# Minibinder designs against a Lachnospiraceae ABC transporter permease

The starting design was a 63-residue minibinder with three helices, the first and third lying against a largely hydrophobic helical stretch of its target, an ABC transporter permease from Lachnospiraceae. All structures and binding outcomes here were computed, not measured.

Target sequence: MILASEEQAERRQIFMKKNFFTNFILCGLSGWCMECFWTGLSSIERKDKTLSCHTSIWMFPIYGLAALISPVSKVIKKRCAFCRGSIYALGIISMEYLTGTLLKKIKACPWDYSKAKLNFKGVIRFDYLPAWFLAGLYFEKLLNRNS

Starting design: DDDDERERVRRFARQFGEKAEIPALVAGDPEKARRAVRRMRRAARSGSRRELFRAALETLLDL

Predicted structure:
């Protein structure tokens, strides 16, 4: 059994000591939750059966790369939210293109935007830029709150 | 119709709550995990699409 004061001290120590691995896991898991939220909105809106939250095993490490937002946010923290969100959206698009292109080479890419009107090589979707903007700011807040 | 909608709301709330509990625990705050479960359980009982999305958004922002 752990005394409350010892538990508080350990909790403070964990809170003060963050590393990239913890942030990577947090972002990956939170990204799966965001994906579930988004797919759930689409499923309920269509009044079809709820799409199960099937995520590729590859999506976890891809969302985990959002942990890179933590060091970037410290460099640009004095910029306005529009500037920061735009930088994150560009970063997310770049990573999506890089990872999507690589995964397509091994026939493992879990997404395909080729049917979308504003797509590029089926790997990225330009009409999602507002969503990536918001996602970037979300990950920034998530990482800063849990640092 | 209404029963189908309530079942969809209940199913989504359960799935989302289970998924959100894990990152809350990784952040080292069991209270966040309890809030997530409690919030989504309440939304499931409501059967309301509005309450479901509000609860899910609040849970994401609480992480």
């Amino acid at each position: 059994m752990i005394l409350a004061s010892e538990e508080q001290a350990e909790r403070r120590q964990i809170f003060m000591k963050k590393n990239f691995f913890t942030n990577f896991i947090l972002c990956g898991l939170s990204g799966w939750c965001m994906e579930c939220f988004w797919t759930g909105l689409s499923s309920i809106e269509r009044k079809d059966k709820t799409l199960s939250c099937h995520t590729s095993i590859w999506m976890f490490p891809i969302y985990g790369l959002a942990a890179l937002i933590s060091p970037v946010s410290k460099v640009i923290k004095k910029r306005c939210a529009f500037c920061r969100g735009s930088i994150y959206a560009l970063g997310i698009i770049s990573m999506e293109y890089l990872t999507g292109t690589l995964l397509k080479k091994i026939k493992a890419c879990p997404w395909d935007y080729s049917k979308a009107k504003l797509n590029f090589k089926g790997v990225i979707r330009f009409d999602y830029l507002p969503a990536w903007f918001l996602a970037g700011l979300y990950f920034e807040k998530l990482l800063n709150r849990n640092s | 119709d209404d029963d189908d909608e309530r079942e969809r709301v209940r199913r989504f709330a359960r799935q989302f709550g289970e998924k959100a509990e894990i990152p809350a625990l990784v952040a080292g705050d069991p209270e966040k995990a309890r809030r997530a479960v409690r919030r989504m359980r309440r939304a499931a009982r409501s059967g309301s699409r509005r309450e479901l999305f509000r609860a899910a958004l609040e849970t994401l922002l609480d992480l």

On the binder's first helix, Phe12 and Phe16 covered target Cys36 and its neighbors, while Ile22, Pro23 and Val26 gathered around target Leu29. On the third, Phe53, Ala56 and Leu60 spanned target Cys33 to Ile44. Lys32, on the second helix, hydrogen-bonded to target Asn146. Below, residues belong to the binder unless marked as the target's.

Mutant 1. Against the starting design, the Ile22Leu variant won on predicted affinity. Both side chains packed on target Leu29, so the contacts did not explain the gain, though leucine generally suits a helix better. This became the current lead.

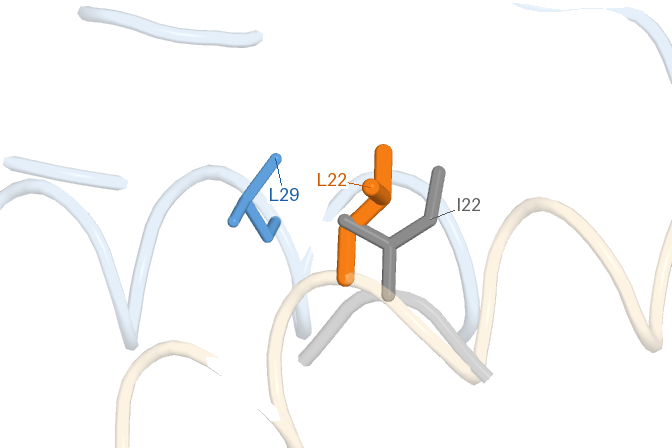
Ile22Leu beside target Leu29, with the old side chain gray, the new one orange and target residues blue. Each close-up shows one of several predicted models, with close polar atoms joined by dashes; a bond that most other predictions lack is treated as absent in the text.

Mutant 2. Carrying Arg11Tyr, Leu61Gln and Asp62Pro, the binder was predicted to be far weaker than the current lead. Tyr11 settled on target Leu51 and Pro62 on target Tyr138, Lys141 and Leu142, but the pose shifted. Gln61 kept neither leucine's packing on target Tyr138 nor its backbone hydrogen bond to target Arg145. Proline may have distorted the end of the third helix.

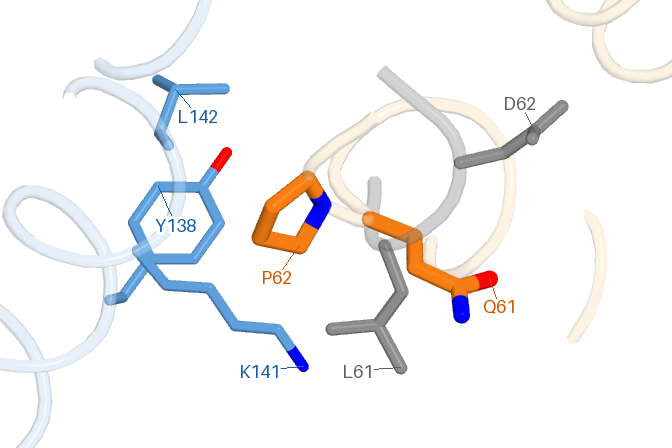
Asp62Pro and Leu61Gln near target Tyr138, Lys141 and Leu142, with the old binder laid onto the new pose.

Mutant 3. According to the prediction, Arg8Gln, Phe53Trp and Leu61Phe made the binder worse at holding the target. Gln8 lost arginine's hydrogen bond to the backbone of target Lys49. The larger Trp53 reached no new partners, and Phe61 moved its backbone bond from target Arg145 to Lys141. No single edit could be blamed.

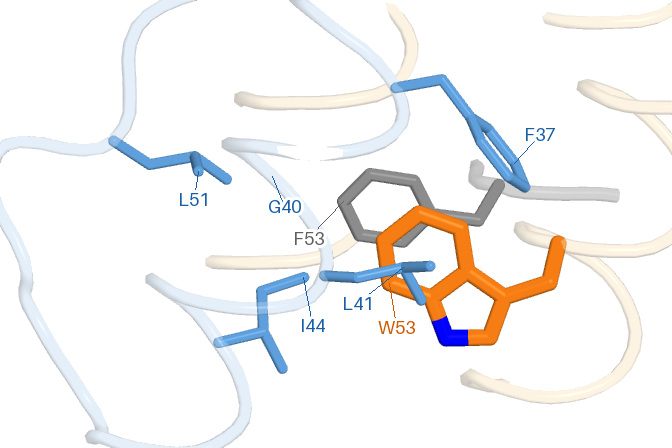
Phe53Trp with target Phe37, Gly40, Leu41 and Ile44.

Mutant 4. Against the current lead, the variant with Leu22Glu, Lys32Asp and Asp62Glu lost heavily on predicted affinity. It could not be placed reliably on the target. Plausibly, a charge was unwelcome where Leu22 had met hydrophobic target Leu29, and the short Asp32 could not replace lysine's bond to target Asn146.

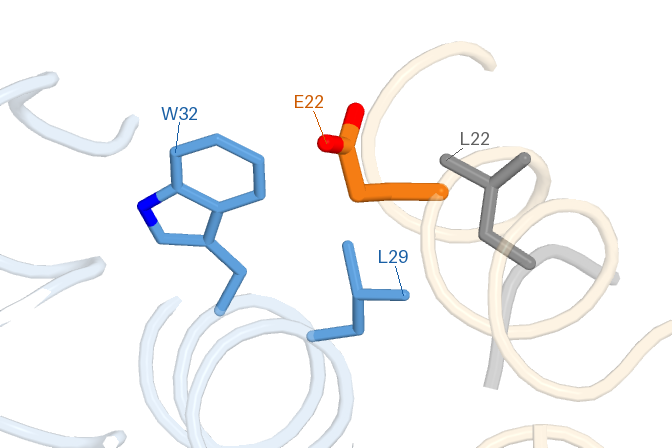
Leu22Glu near target Leu29 and Trp32, with the variant laid onto the earlier pose.

Mutant 5. With Arg11Phe, Phe16Asn and Leu63Tyr, the binder was expected to be weaker than the current lead. Phe11 and Tyr63 added packing on target Leu51 and Leu142, respectively. However, Asn16 touched target Cys36 instead of Cys33, and Lys19 left both target Cys36 and Cys53. A small polar residue at 16 may have covered this nonpolar surface poorly.

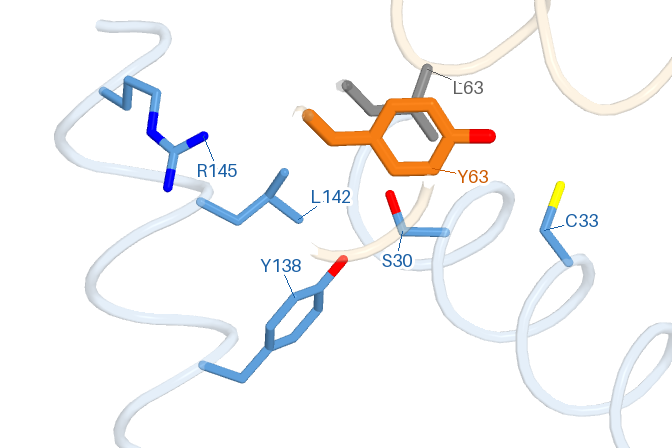
Leu63Tyr with target Tyr138, Leu142 and Arg145.

Mutant 6. Lys32Leu, Arg49Asn and Phe53Tyr were predicted to loosen the binder's hold. Tyr53 kept the ring's packing and added a hydrogen bond to the backbone of target Gly40. Those benefits may have been outweighed, since Leu32 lost the bond to target Asn146 and the shorter Asn49 no longer reached target Leu51.

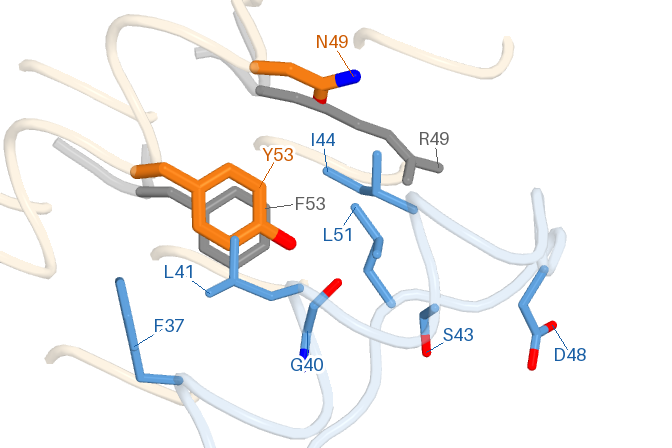
Phe53Tyr and Arg49Asn with target Gly40, Ile44 and Leu51.

Mutant 7. The variant with Phe16Lys, Phe53Tyr and Ala56Tyr fell far behind the current lead in predicted affinity. No dependable pose emerged. Ala56 had sat against target Phe37, probably leaving little room for tyrosine, and Lys16 put a charge where a ring had covered target Cys33.

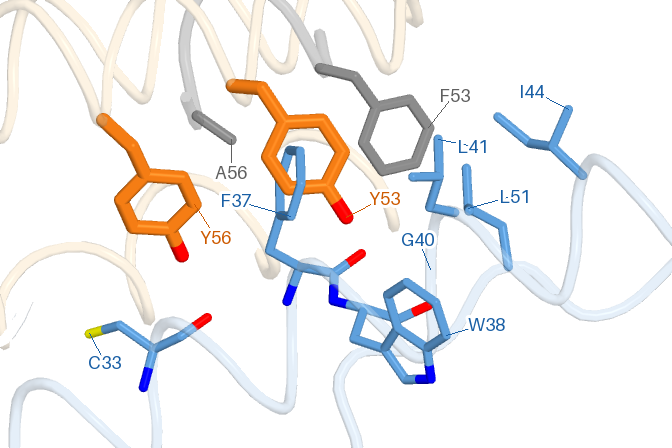
Phe53Tyr and Ala56Tyr near target Phe37, Gly40 and Leu41, with the variant laid onto the earlier pose.

Mutant 8. Carrying Arg49Lys, Leu57Lys and Leu63Ile, the binder was modelled as weaker than the current lead. Ile63 gained target Leu142, but Lys49 lost target Leu51. Lys57 still touched target Phe37, though a charged side chain probably suited that ring less well than leucine had.

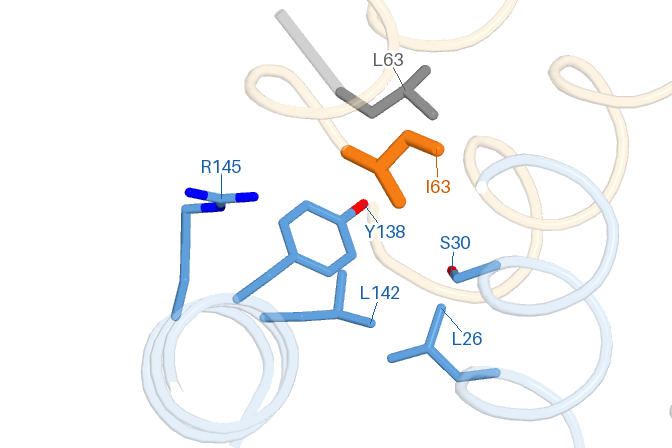
Leu63Ile with target Ser30, Tyr138 and Leu142.

Mutant 9. According to the prediction, Pro23Ala, Phe53Tyr and Leu63Met made the binder better at holding the target. Ala23 stayed on target Leu29 and may have relieved proline's strain on the helix. Tyr53 again bonded to the backbone of target Gly40, while flexible Met63 reached target Ser30 and Cys33 and kept the backbone bond to target Asn146. Their separate contributions were unknown, and all three passed into the current lead.

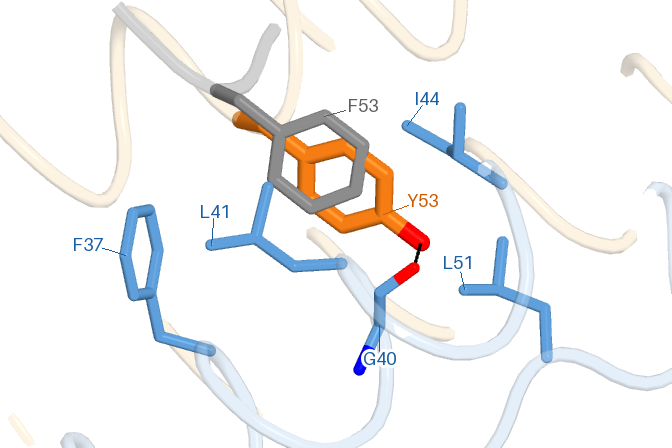
Phe53Tyr with target Gly40, Ile44 and Leu51.

Mutant 10. Against the current lead, the Lys32Phe variant lost by a wide margin on predicted affinity. Lysine had bonded to target Asn146 despite the nearby positive charge of target Arg145, whereas phenylalanine made no lasting contact. The backbone bonds from Leu61 to target Arg145 and from Met63 to target Asn146 also went, suggesting that Lys32 helped position this end of the interface.

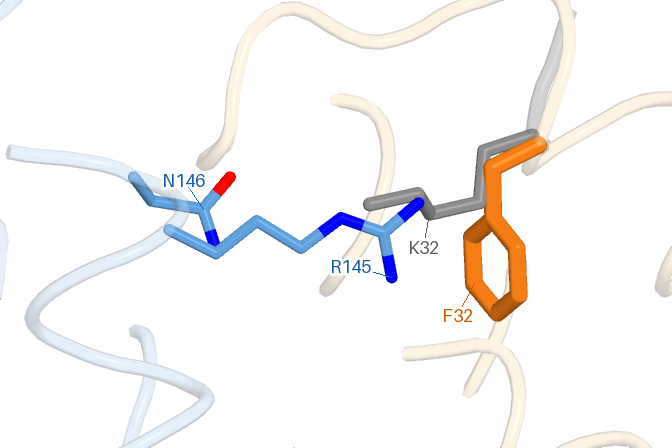
Lys32Phe near target Arg145 and Asn146.

Mutant 11. Carrying Leu52Phe, the binder was predicted to be weaker than the current lead. Leucine had only grazed target Leu51, and the new ring packed on target Ile44. However, Arg8 and Arg49 both lost their bonds to the backbone of target Lys49, so in this setting the added bulk seemed to disturb its neighbors.

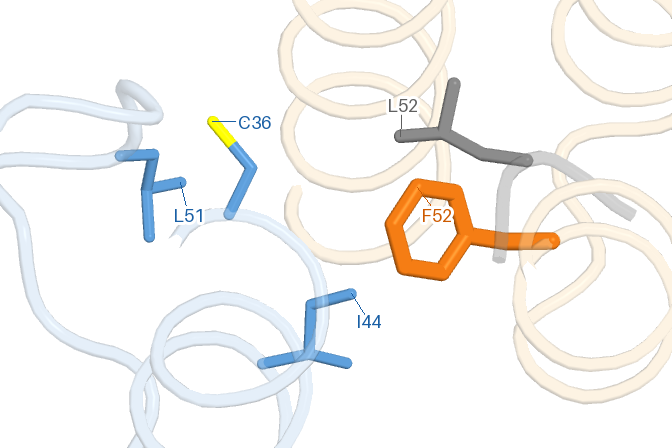
Leu52Phe with target Cys36, Ile44 and Leu51.

Mutant 12. In the prediction, Phe16Asn, Leu60Gly and Asp62Gln made the binder much worse at holding the target. Its placement became uncertain. Glycine removed the side chain that had covered target Cys33, Met34 and Phe37, and Asn16 removed a ring from target Cys33 and Cys53, probably stripping hydrophobic support from both contacting helices.

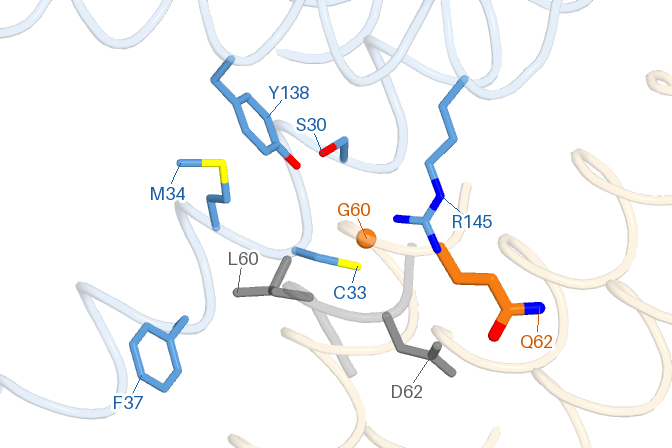
Leu60Gly and Asp62Gln with target Cys33, Met34, Phe37 and Arg145.

Mutant 13. The Leu60Val variant lost badly to the current lead on computed affinity. Valine kept target Cys33 and Met34 and the backbone bond to target Tyr138, and packed on that tyrosine too, but no longer reached target Phe37. Hydrophobicity alone was apparently insufficient without leucine's length and shape.

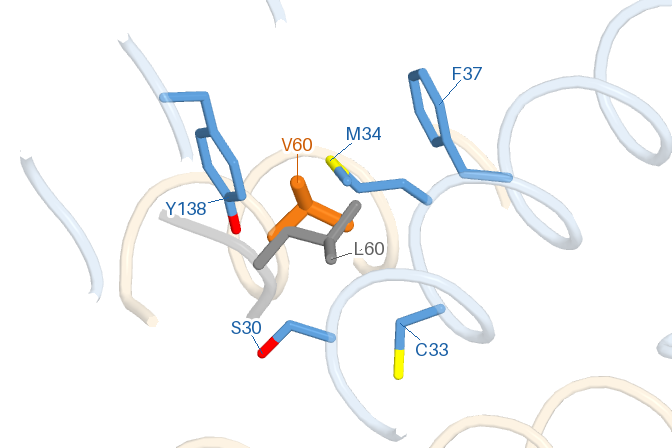
Leu60Val with target Cys33, Met34, Phe37 and Tyr138.

Mutant 14. Carrying Phe16Leu, Val26Trp and Leu52Phe, the binder was predicted to be stronger than the current lead. Val26 had touched only target Ile25, but tryptophan spread across target Phe21, Thr22, Ile25, Leu26 and Leu29 and hydrogen-bonded to the backbone of that threonine. Leu16 moved onto target Cys36 and Phe37, Phe52 met target Phe37, Gly40 and Ile44, and Arg8 gained bonds to target Ser43. Since Leu52Phe had lost alone, its companions probably offset it or helped it fit. All three edits joined the current lead.

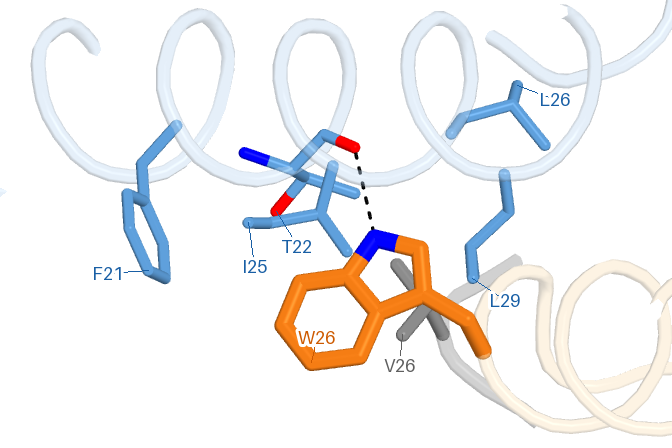
Val26Trp with target Phe21, Thr22, Ile25, Leu26 and Leu29.

Mutant 15. According to the prediction, Asp1Glu, Arg8Trp and Phe12Tyr greatly weakened the binder's hold. Trp8 still packed on target Ile44 and Leu51 but lost arginine's hydrogen bonds to target Ser43, Asp48 and Thr50. Tyr12 added bonds to target Ser43 and Ser52, evidently without compensating, while Glu1 stayed clear of the target. Arg49 also lost its salt bridge to target Glu45.

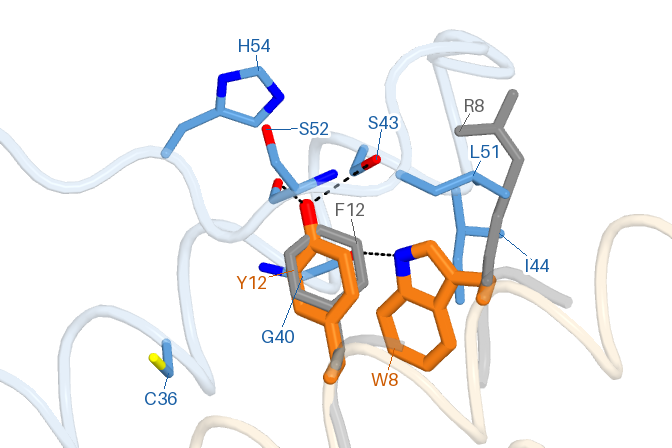
Phe12Tyr and Arg8Trp with target Ser43, Ile44, Leu51 and Ser52.

Mutant 16. Against the current lead, the Leu60Tyr variant lost heavily on predicted affinity. Tyrosine kept all of leucine's partners and added hydrogen bonds to the backbone of target Cys33 and Met34, so the local contacts did not explain the drop. The ring may have been too bulky, as Phe52 slipped off target Gly40 and Arg8 lost its bond to target Thr50.

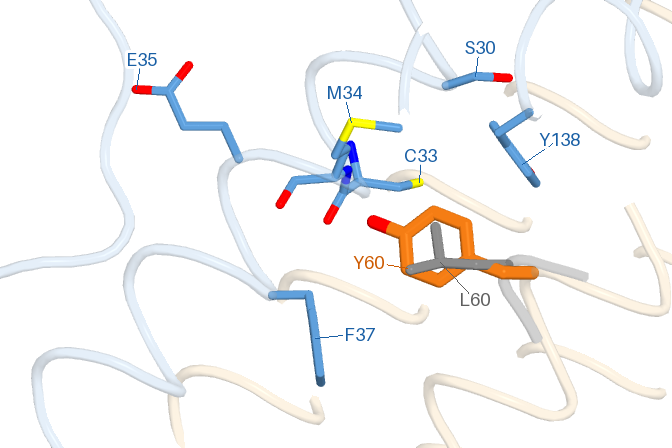
Leu60Tyr with target Cys33, Met34, Phe37 and Tyr138.

Mutant 17. Carrying Arg8Gln, Leu16Phe and Leu61Ala, the binder was expected to be about as strong as the current lead. Gln8 kept the bonds to target Ser43 but not those to target Asp48 and Thr50. Phe16 added target Cys33, and Asp4 formed a salt bridge with target Lys49, perhaps balancing the loss. Ala61 preserved the backbone bond to target Arg145. The edits were not kept.

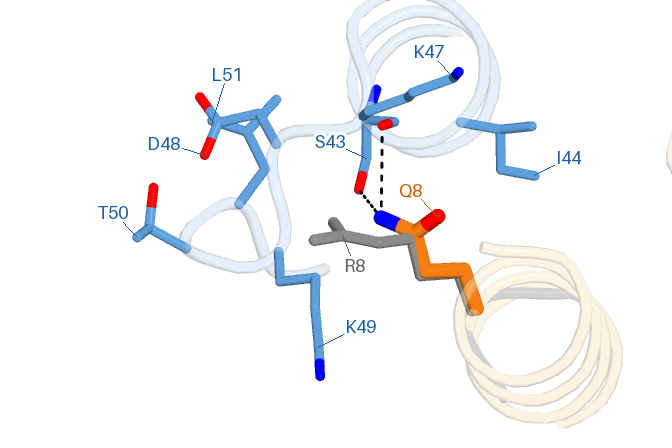
Arg8Gln with target Ser43, Ile44, Asp48 and Thr50.

Mutant 18. Asp4Asn, Glu5Leu and Ala56Ile were predicted to make the binder far worse at holding the target. No trustworthy pose was found. Asp4 and Glu5 had hardly met the target, so the likelier cause was branched isoleucine crowding target Phe37, as tyrosine may have done in mutant 7.

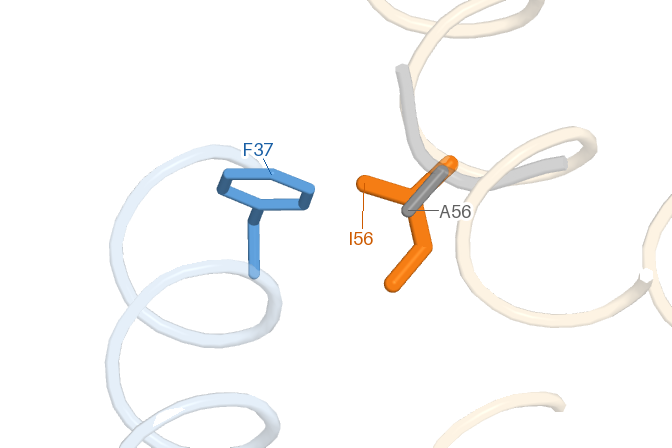
Ala56Ile beside target Phe37.

Mutant 19. The variant with Phe12His, Lys32Gln and Phe52Leu trailed the current lead by a large margin in predicted affinity. Phe12 had nestled between target Thr39, Gly40 and Ser43 and the target loop from Thr50 to Cys53, whereas the more polar His12 met only target Cys36. Gln32 and Leu52 made no sustained contact, and Arg8 came away from target Ser43 and Ile44. Much of the packing at this end was gone.

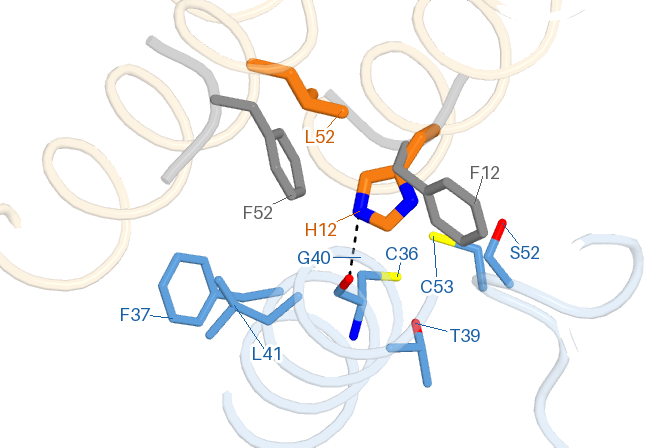
Phe12His and Phe52Leu with target Cys36, Phe37, Gly40 and Cys53.

The best design overall was mutant 14, with a confidently modelled interface and far better predicted binding than the start. It carried Phe16Leu, Ile22Leu, Pro23Ala, Val26Trp, Leu52Phe, Phe53Tyr and Leu63Met.

Final design: DDDDERERVRRFARQLGEKAELAALWAGDPEKARRAVRRMRRAARSGSRREFYRAALETLLDM

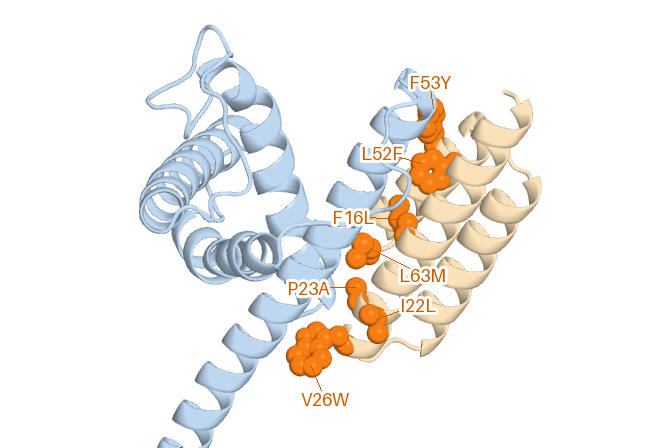
The final complex, with the target pale blue, the binder pale orange and side chains that differ from the start as orange spheres.

The predictions favored a well-fitted hydrophobic face along the target's helix. On the binder's first helix, this meant phenylalanine at 12, leucine or phenylalanine at 16, and leucine at 22. Alanine at 23 and tryptophan at 26 extended that face, though each arrived with other edits. On the third helix, the clearest preference was leucine at 60, with a small residue at 56 beside target Phe37. Phe52, Tyr53 and Met63 succeeded only in combinations.

Polar residues were favored at the edges: arginine or possibly glutamine at 8 for target Ser43, Arg49 and Tyr53 for target Glu45, and lysine at 32 near target Asn146. The predictions argued against polar or charged residues at 16 and 22, bulk at 56, and replacing Lys32 or Leu60, even when the substitute made more contacts.